Side-chain replacements in a minibinder against FliE

The target was the flagellar hook-basal body complex protein FliE from Alphaproteobacteria.

Target sequence: MKPTLTNLKPTTISSPTNQNQIKDIQEDVVSLTPKINYQEDKNFLENIQSAIQDVSDNQVKSAELTKNFELGIENDLTKVMIQQQIASLGFQMTLNVRNKVLSAYKDIINMPV

Starting binder sequence: SKKRKKIIKILTKFQKKNLKKNQKKQSSFNDFRSKADSSDPKELEKVIVSALDAIDAIQKTFLKTERLTKRLARELEEEEEEEED

Structure prediction before any mutation:
């Protein structure tokens, strides 16, 4: 059986002591990525829109957490930084989404790339 | 501390500005997608290009935000070293 998420590499910027939290969050990001790969292609563009939205939602969550820290609602700066690293992992997911979009471009217009 | 609060304020402002740009690109993609007819290659090409534009905006935001967050982490480590004295 082929692994669904073989191309996802987390960007490791964090300290080793937060490794368990980062692994749990990486698994969540990784599971979002397969939505494009393993679904039937009944609506390719809808799947791409959903993936872009998921990555964008992580950026929004990061910005909200940062703002809440500025306002004093959130007191844990480590949590803010971990959420920023999760958003940075979305960068790898966007590379996978871009490759899928380019592949679909080739399929739709029958263009050799 | 005052330095920390200033850096967080800059990051918040930066994220808000870039999220607006990303939403604009996503709206263009969604608009082209809803207009696209699967039988018209030109319309599908526009949808694909707009998707690439939205992805590019997201990637640029990630890179800039990551650099700012790394700077914040480094400055926090420097403050901890000063307190050890």
């Amino acid at each position: 059986m082929k692994p669904t998420l073989t191309n996802l590499k987390p960007t490791t910027i964090s300290s080793p002591t937060n490794q368990n939290q980062i692994k749990d969050i990486q698994e969540d990001v990784v599971s979002l990525t397969p939505k494009i790969n393993y679904q039937e292609d009944k609506n390719f563009l809808e799947n791409i829109q959903s993936a872009i939205q998921d990555v964008s939602d992580n950026q929004v969550k990061s910005a909200e957490l940062t703002k809440n820290f500025e306002l004093g609602i959130e007191n844990d700066l480590t949590k803010v930084m971990i959420q920023q690293q999760i958003a940075s992992l979305g960068f790898q997911m966007t590379l996978n989404v871009r490759n899928k979009v380019l592949s679909a471009y080739k399929d739709i217009i029958n263009m050799p790339v | 501390s005052k330095k920390r609060k200033k850096i967080i304020k800059i990051l918040t402002k930066f994220q808000k500005k870039n999220l607006k740009k990303n939403q604009k690109k996503q709206s263009s993609f969604n608009d082209f997608r809803s207009k696209a007819d699967s039988s018209d290659p030109k319309e599908l090409e526009k949808v694909i290009v707009s998707a690439l534009d939205a992805i590019d905006a997201i990637q640029k935001t990630f890179l800039k935000t990551e650099r700012l967050t790394k700077r914040l982490a480094r400055e926090l480590e420097e403050e901890e070293e000063e307190e050890e004295d």

All structures and binding effects described here were computed, and none was measured.

The first candidate combined Phe29Met and Leu72Tyr, and predictions suggested it may well bind less tightly than its parent, the starting design. In the parent, Phe29 on the binder's first helix lay against the target's Gln49 and Ile52, while Leu72 on its second helix rested on the target's Met81. The candidate could not be placed reliably on FliE, so its contacts were unknown, and neither replacement could be blamed separately.

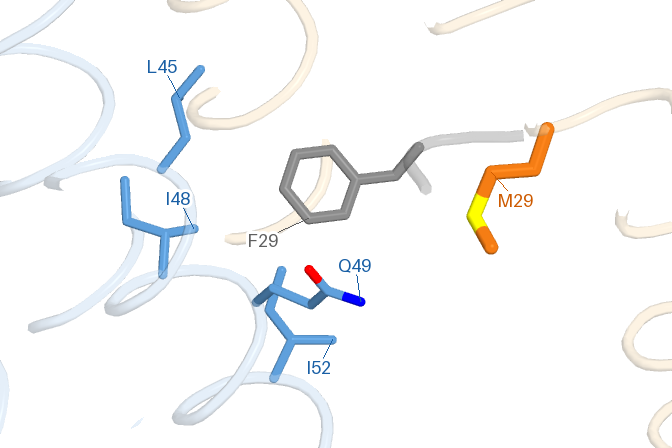
Phe29Met overlaid on the parent's pose near target Leu45, Ile48, Gln49 and Ile52, with the old side chain gray, the new one orange and target residues blue. Throughout, dashed lines are the polar contacts of just the one model drawn; the text goes by what most predictions agree on, which may be fewer bonds.

The Ile55Lys candidate seemed, by prediction, to bind less strongly than the parent. Ile55, on the second helix, had nestled among the target's Ile52, Thr94, Val97 and Arg98. No dependable binding arrangement emerged for the lysine version, but a positive charge would probably be unwelcome among hydrophobic groups and beside an arginine.

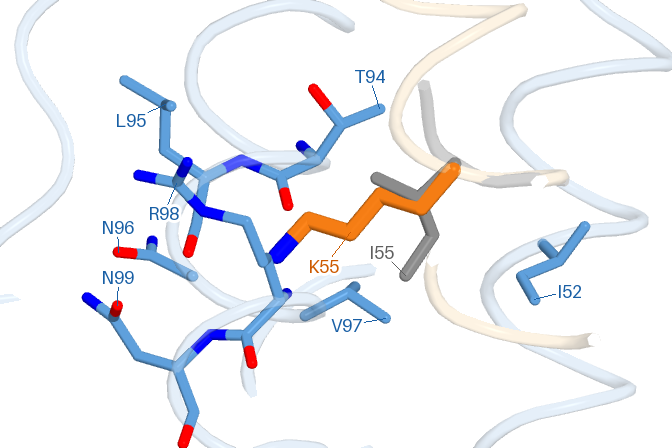
Ile55Lys overlaid on the parent's pose, with target Ile52, Thr94, Val97 and Arg98.

Compared with the parent, the binder carrying Pro41Trp and Leu52Trp showed a loss of predicted affinity. On the second helix, Pro41 had made no consistent contact, whereas Leu52 had fitted against the target's Val101 and Leu102. Tryptophan may have been too bulky for that spot, although the paired replacements and an uncertain complex left this untested.

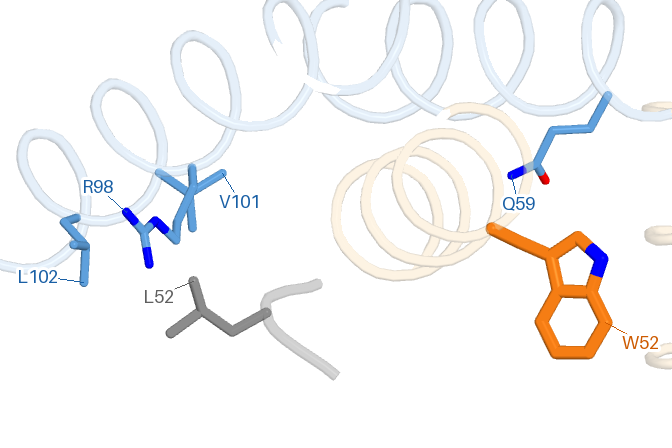
Leu52Trp overlaid on the parent's pose, with target Arg98, Val101 and Leu102.

The Leu72Lys candidate showed poorer modelled binding. Where the lysine would sit could not be established, but it displaced a leucine that had covered the target's Met81. Both lysine and the earlier tyrosine brought a polar tip to this position, which plausibly suited the methionine less well.

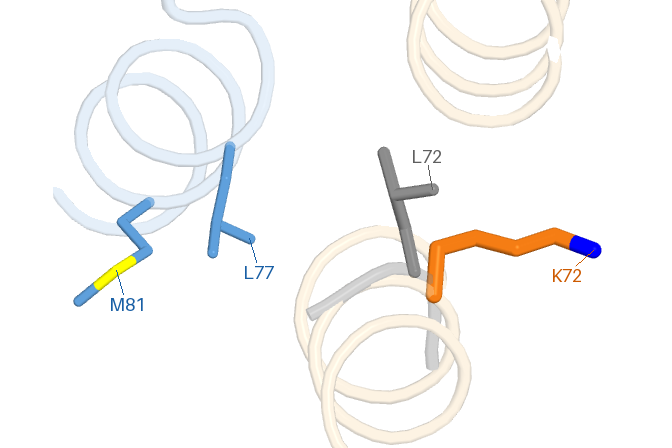
Leu72Lys with target Leu77 and Met81.

Leu19Gln was expected to weaken binding. Leu19, on the first helix, had leaned on the target's Gln59 and Val60. The candidate yielded no trustworthy complex, though exchanging hydrocarbon for an amide presumably gave the valine a poorer partner.

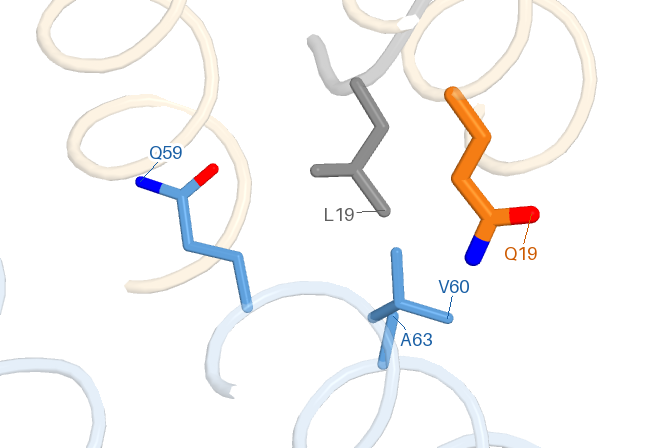
Leu19Gln with target Gln59, Val60 and Ala63.

Taken as a whole, the candidate with Glu45Met and Ile55Val was predicted to bind less tightly than the parent. Glu45, on the second helix, had lain against the target's Tyr105 and hydrogen-bonded to it. Valine, one carbon shorter than isoleucine, may have underfilled the site around the target's Val97, but with two replacements and no settled pose the cause remained open.

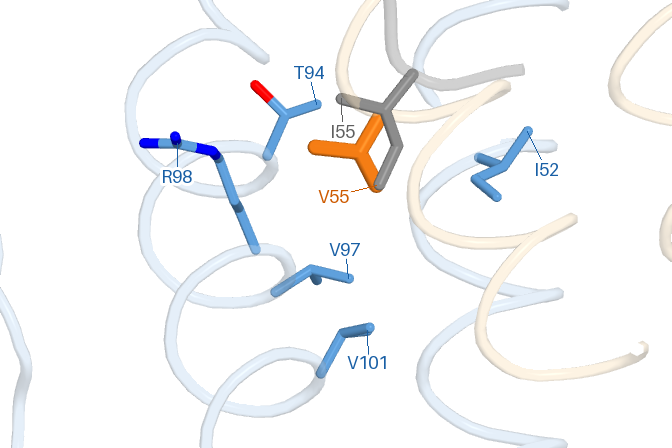
Ile55Val with target Ile52, Thr94, Val97 and Arg98.

It seemed from the modelling that the Ala51Ser candidate bound less strongly than the parent. Ala51, on the second helix, had only grazed the target's Ile52 and Val101, and the new contacts could not be determined. A hydroxyl may have been costly in these nonpolar surroundings, and serine also favors helices less than alanine does.

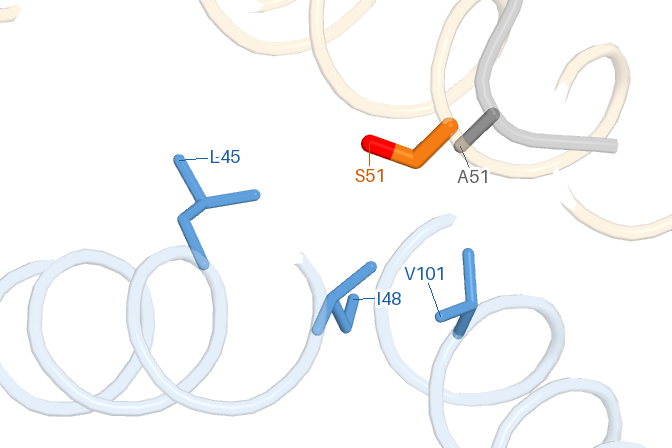
Ala51Ser with target Leu45, Ile48 and Val101.

Relative to the parent, the binder carrying Glu45Ala showed a gain in predicted affinity. Alanine gave up the hydrogen bond to the target's Tyr105 and only brushed that residue and Ile108. Elsewhere, the binder's Pro41 settled against the target's Met111, while its Arg33 lost a salt bridge to the target's Glu46. The contacts did not readily explain the gain, but a small, helix-favoring residue may have suited this hydrophobic patch better than a long or charged one. This candidate became the parent.

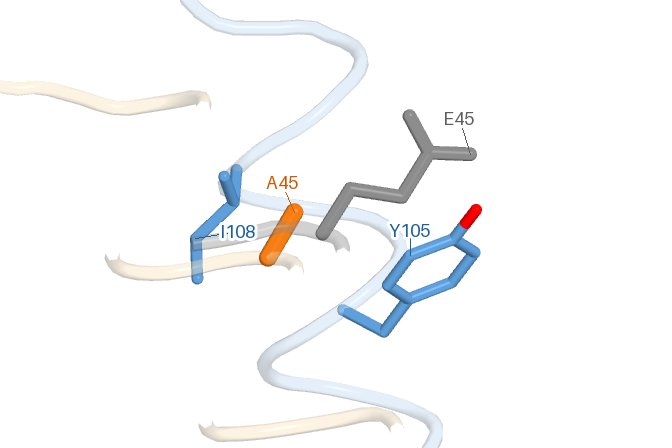
Glu45Ala with target Tyr105 and Ile108.

The candidate with Leu19Ser and Glu66Lys showed much poorer computed binding. Ser19 barely reached the target's Val60, where leucine had packed against both Gln59 and Val60. On the second helix, Lys66 skimmed the target's Gln84, whereas glutamate had had no regular partner. The lost packing echoed Leu19Gln, although the charge reversal may also have contributed.

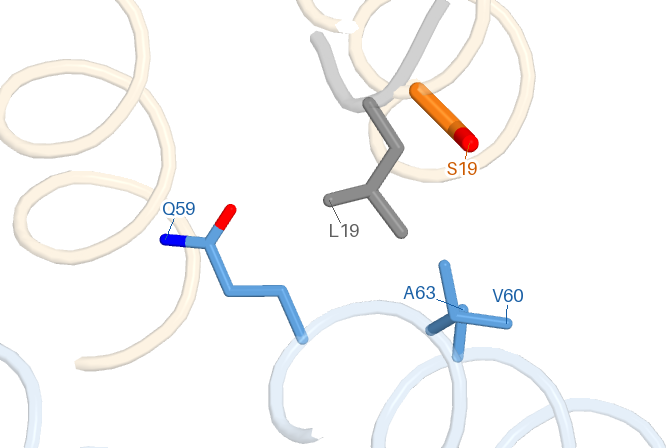
Leu19Ser with target Gln59, Val60 and Ala63.

Together, Ile48Leu and Ile58Leu were expected to improve binding greatly. Both lay on the second helix. Leu48 kept the contacts with the target's Val101 and Tyr105 and added Ala104. Leu58 retained a backbone hydrogen bond to the target's Gln59 and gained packing against its Ile52, Val55 and Ser56. The binder's Val49 also came to rest on the target's Tyr105. Leucine branches farther from the backbone than isoleucine, which probably let it fill these surfaces better, though the credit could not be divided. Both replacements were carried into the new parent.

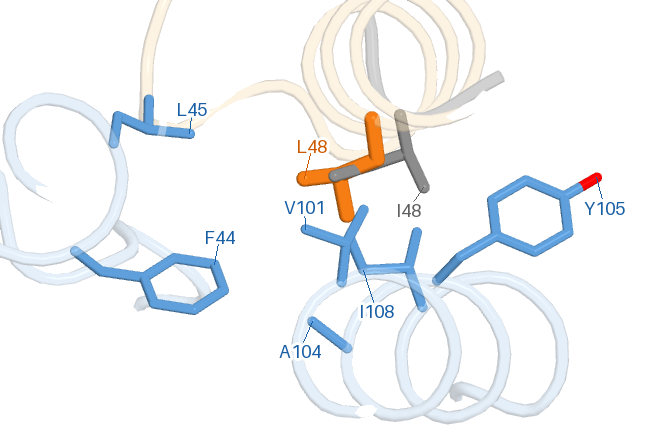
Ile48Leu with target Val101, Ala104, Tyr105 and Ile108.

Taken alone, Ile8Glu gave a candidate predicted to bind less tightly than the parent. Ile8, on the first helix, had packed against the target's Phe69 and Glu70, whereas glutamate met Leu71 instead. The binder's Ile55 gained a contact with the target's Val97, but its Gln15, Leu19 and Thr69 each lost one. A carboxylate was probably a poor match for an aromatic ring with another acid beside it.

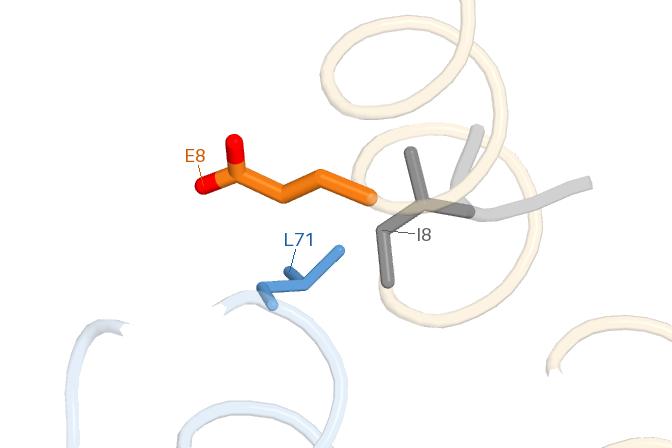
Ile8Glu with target Leu71, the parent overlaid on the candidate's pose.

The Gln15Trp candidate appeared in the calculations to bind less strongly than the parent. Gln15, on the first helix, had hydrogen-bonded to the target's Ser62 and touched Ala63. Tryptophan spread across the target's Gln59, Ser62, Ala63, Gln84 and Ala87 and hydrogen-bonded to Gln84. However, the binder's Leu11 moved from target Thr66 to Gln84, and its Leu58 and Leu72 lost contacts with target Ile52 and Leu77. The large ring may have won its own contacts by disturbing the fit elsewhere.

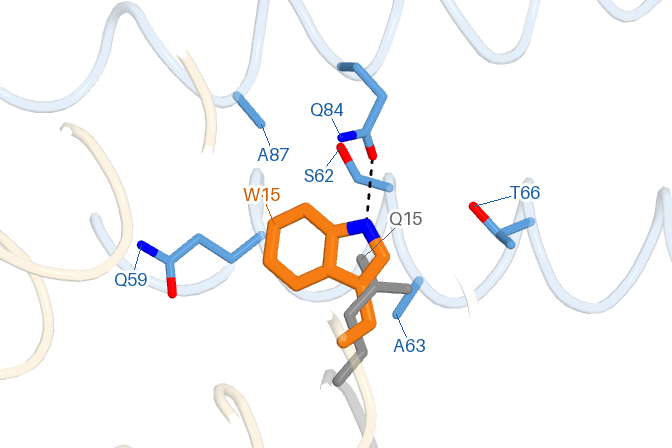
Gln15Trp with target Gln59, Ser62, Ala63, Gln84 and Ala87.

Against the parent, the binder carrying Ile8Leu and Arg33Glu showed a large loss of predicted affinity. Leu8 preserved the packing on the target's Phe69 and Glu70. Farther along the first helix, Glu33 kept arginine's contact with the target's Leu45 but lost Gln49, while the binder's Gln26 gained a hydrogen bond to target Gln53. Placing a negative charge near the target's Glu46 was the likelier problem, although neither replacement was tried alone.

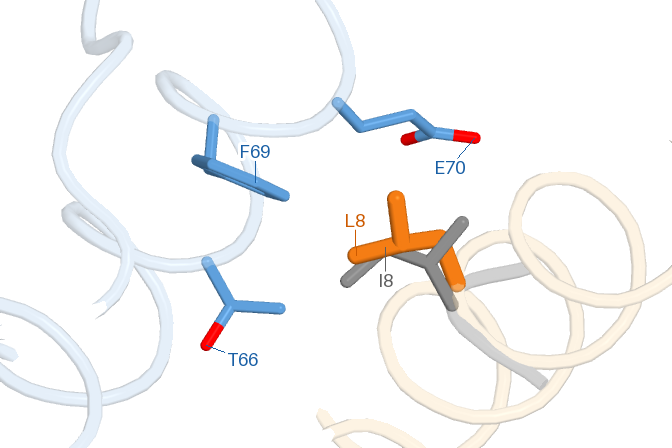
Ile8Leu with target Thr66, Phe69 and Glu70.

The candidate with Ser38Pro and Leu76Val showed better predicted binding. In the loop between the binder's helices, proline packed against the target's Tyr38, which serine had scarcely touched. Val76, on the second helix, maintained leucine's contact with the target's Leu77. The binder's Leu72 also reached target Phe69, while its Gln15 lost the hydrogen bond to target Ser62. Proline may have stiffened the loop and offered the tyrosine a nonpolar face, but its share of the gain was not isolated. This candidate became the parent, with both replacements.

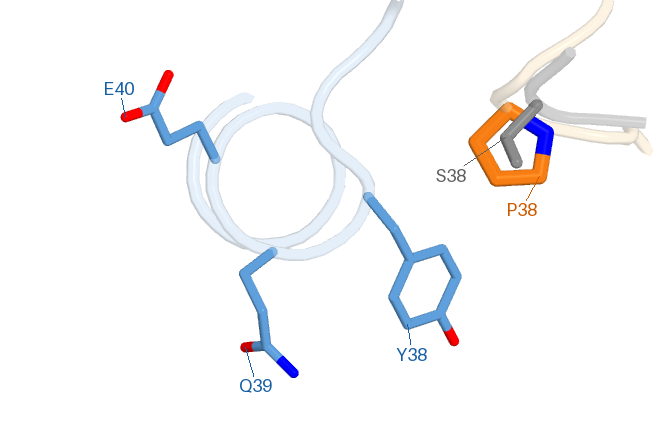
Ser38Pro with target Tyr38, Gln39 and Glu40.

Ser39Gly combined with Phe62Ala was expected to weaken binding. Loop position 39 had no lasting target contact with either residue. On the second helix, Phe62 had covered the target's Ala87, Ser88 and Phe91, while alanine reached only Phe91. The binder's Leu72 and Ala73 also lost contacts with target Phe69 and Met81. Removing the ring probably left a gap, though glycine could have loosened the loop too.

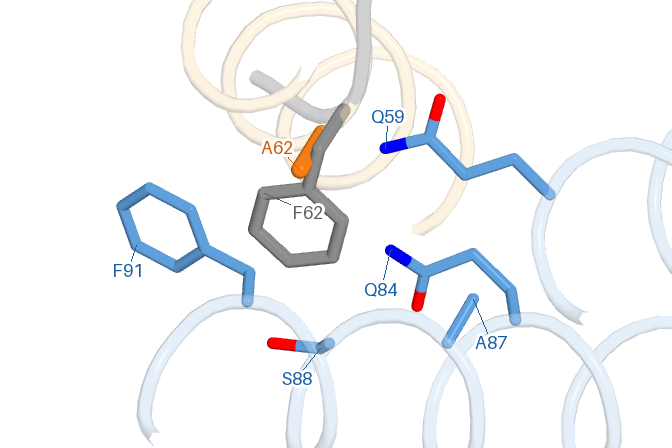
Phe62Ala with target Ala87, Ser88 and Phe91.

The candidate pairing Lys13Arg with Phe62Ala may well bind less tightly than the parent, the predictions indicated. Neither lysine nor arginine at position 13, on the first helix, engaged FliE steadily. Ala62 again retained only the target's Phe91, and the binder's Thr69 and Leu72 came away from target Met81 and Phe69. With so conservative a second replacement, the missing ring was the more plausible cause.

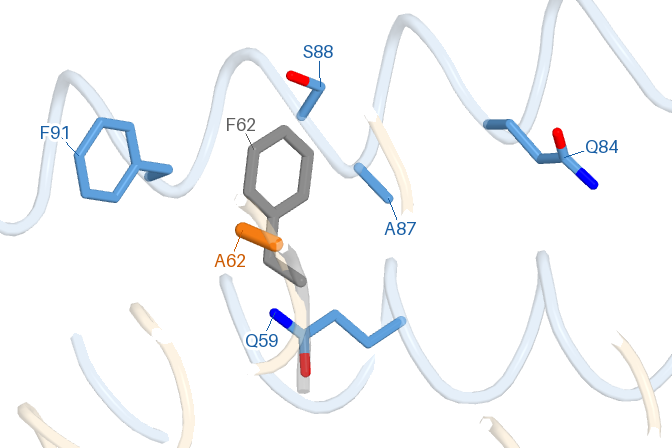
Phe62Ala, from the candidate also carrying Lys13Arg, with target Ala87, Ser88 and Phe91.

It seemed that the Pro41Lys candidate bound less strongly than the parent in the model. Proline had only lightly touched the target's Ile108 and Met111, whereas lysine packed against both and hydrogen-bonded to the Met111 backbone. Other hydrogen bonds appeared, but the binder's Asp56 lost its salt bridge to target Arg98, and its Leu72 left target Phe69. The local contacts did not explain the decline; proline may have helped by setting the start of the second helix.

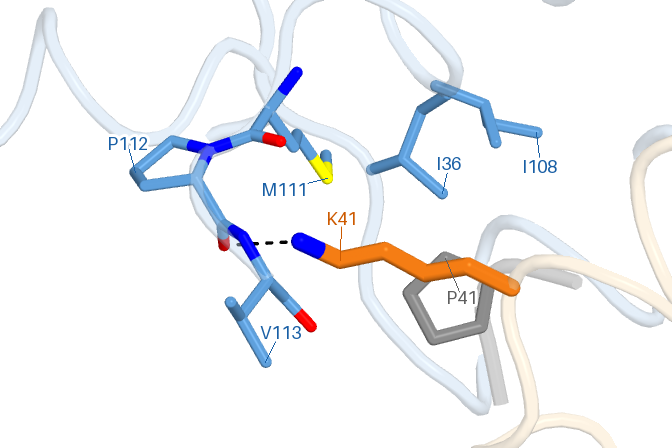
Pro41Lys with target Ile36, Ile108 and Met111.

In comparison to the parent, the binder carrying Gln26Lys and Phe62Ala showed a loss of computed affinity. Lys26, on the first helix, stayed against the target's Ile52 but traded a hydrogen bond with Ser56 for one with Gln53. Ala62 once more gave up the target's Ala87 and Ser88, and the binder's Leu72 lost target Phe69 and Leu77. Phe62Ala was never tested alone, but the same outcome with different partners suggested that the ring mattered.

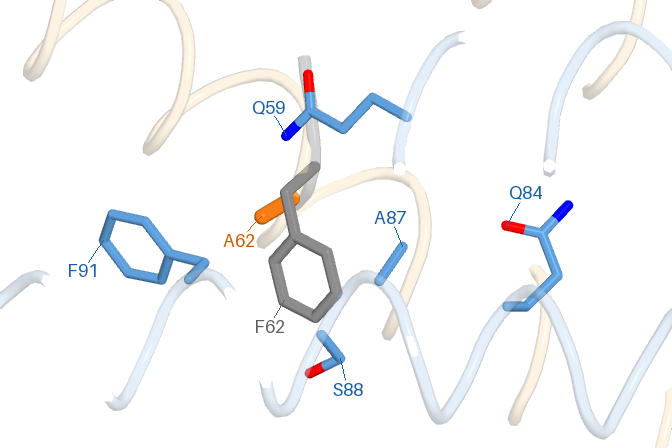
Phe62Ala, from the candidate also carrying Gln26Lys, with target Gln84, Ala87, Ser88 and Phe91.

The candidate with Lys9Arg and Thr65Ile showed far poorer predicted binding. On the first helix, Arg9 packed against the target's Glu70, which lysine had only brushed. On the second, Thr65 had grazed the target's Ser62 and Gln84, and isoleucine grazed only Gln84. The binder's Thr12 shifted from target Thr66 to Lys67, and its Leu72 lost target Phe69. These modest differences did not account for so large a decline.

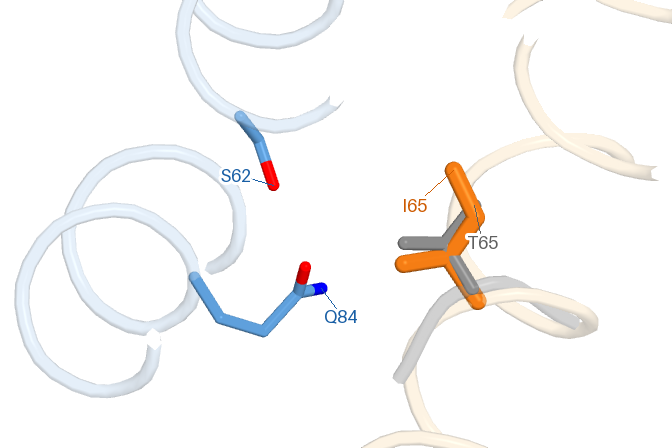
Thr65Ile with target Ser62 and Gln84.

The best design overall carried Ser38Pro, Glu45Ala, Ile48Leu, Ile58Leu and Leu76Val. It was predicted to bind far better than the starting design, and its interface was modelled with confidence.

Final binder sequence: SKKRKKIIKILTKFQKKNLKKNQKKQSSFNDFRSKADPSDPKELAKVLVSALDAIDALQKTFLKTERLTKRLAREVEEEEEEEED

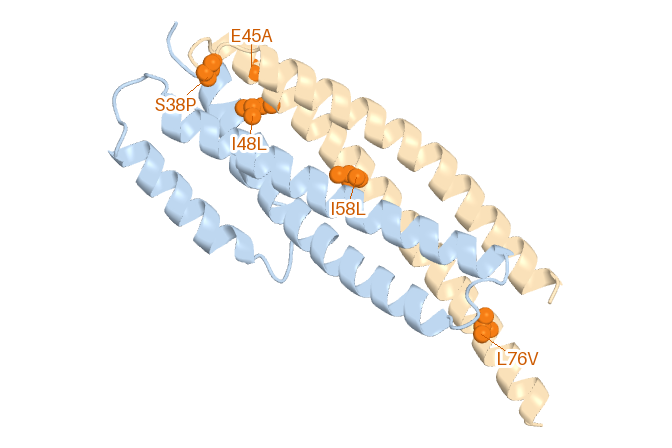
The final complex, with the target pale blue, the binder pale orange and side chains that differ from the start as orange spheres.

Against FliE, the predictions favored a long, mostly hydrophobic face spread over both binder helices. On the second helix, they favored a small Ala45 beside the target's Tyr105, Leu48 against its Val101, Ala104 and Tyr105, and Leu58 against its Ile52, Val55 and Ser56. The better designs also kept nonpolar Ala51, Leu52, Ile55 and Leu72, along with aromatic Phe62 over the target's Ala87, Ser88 and Phe91. On the first helix, they kept hydrophobic Ile8 against target Phe69, Leu19 against target Val60 and Phe29 against target Ile52, with Arg33 by target Leu45 and Gln49. Loop Pro38 against target Tyr38 was favored in combination with Val76. Polar pairs supplemented the packing, with binder Thr12, Gln26, Asp56 and Gln59 meeting target Glu70, Ser56, Arg98 and Thr94, respectively.

The predictions disfavored polar or charged side chains at binder positions 8, 19, 51, 55 and 72, tryptophan at 15 and lysine in place of Pro41. On the evidence of paired replacements only, they also argued against shrinking Phe62 or making position 33 acidic. Extra contacts at a single residue were not enough, and the largest predicted gain came from subtly reshaping side chains that were already hydrophobic.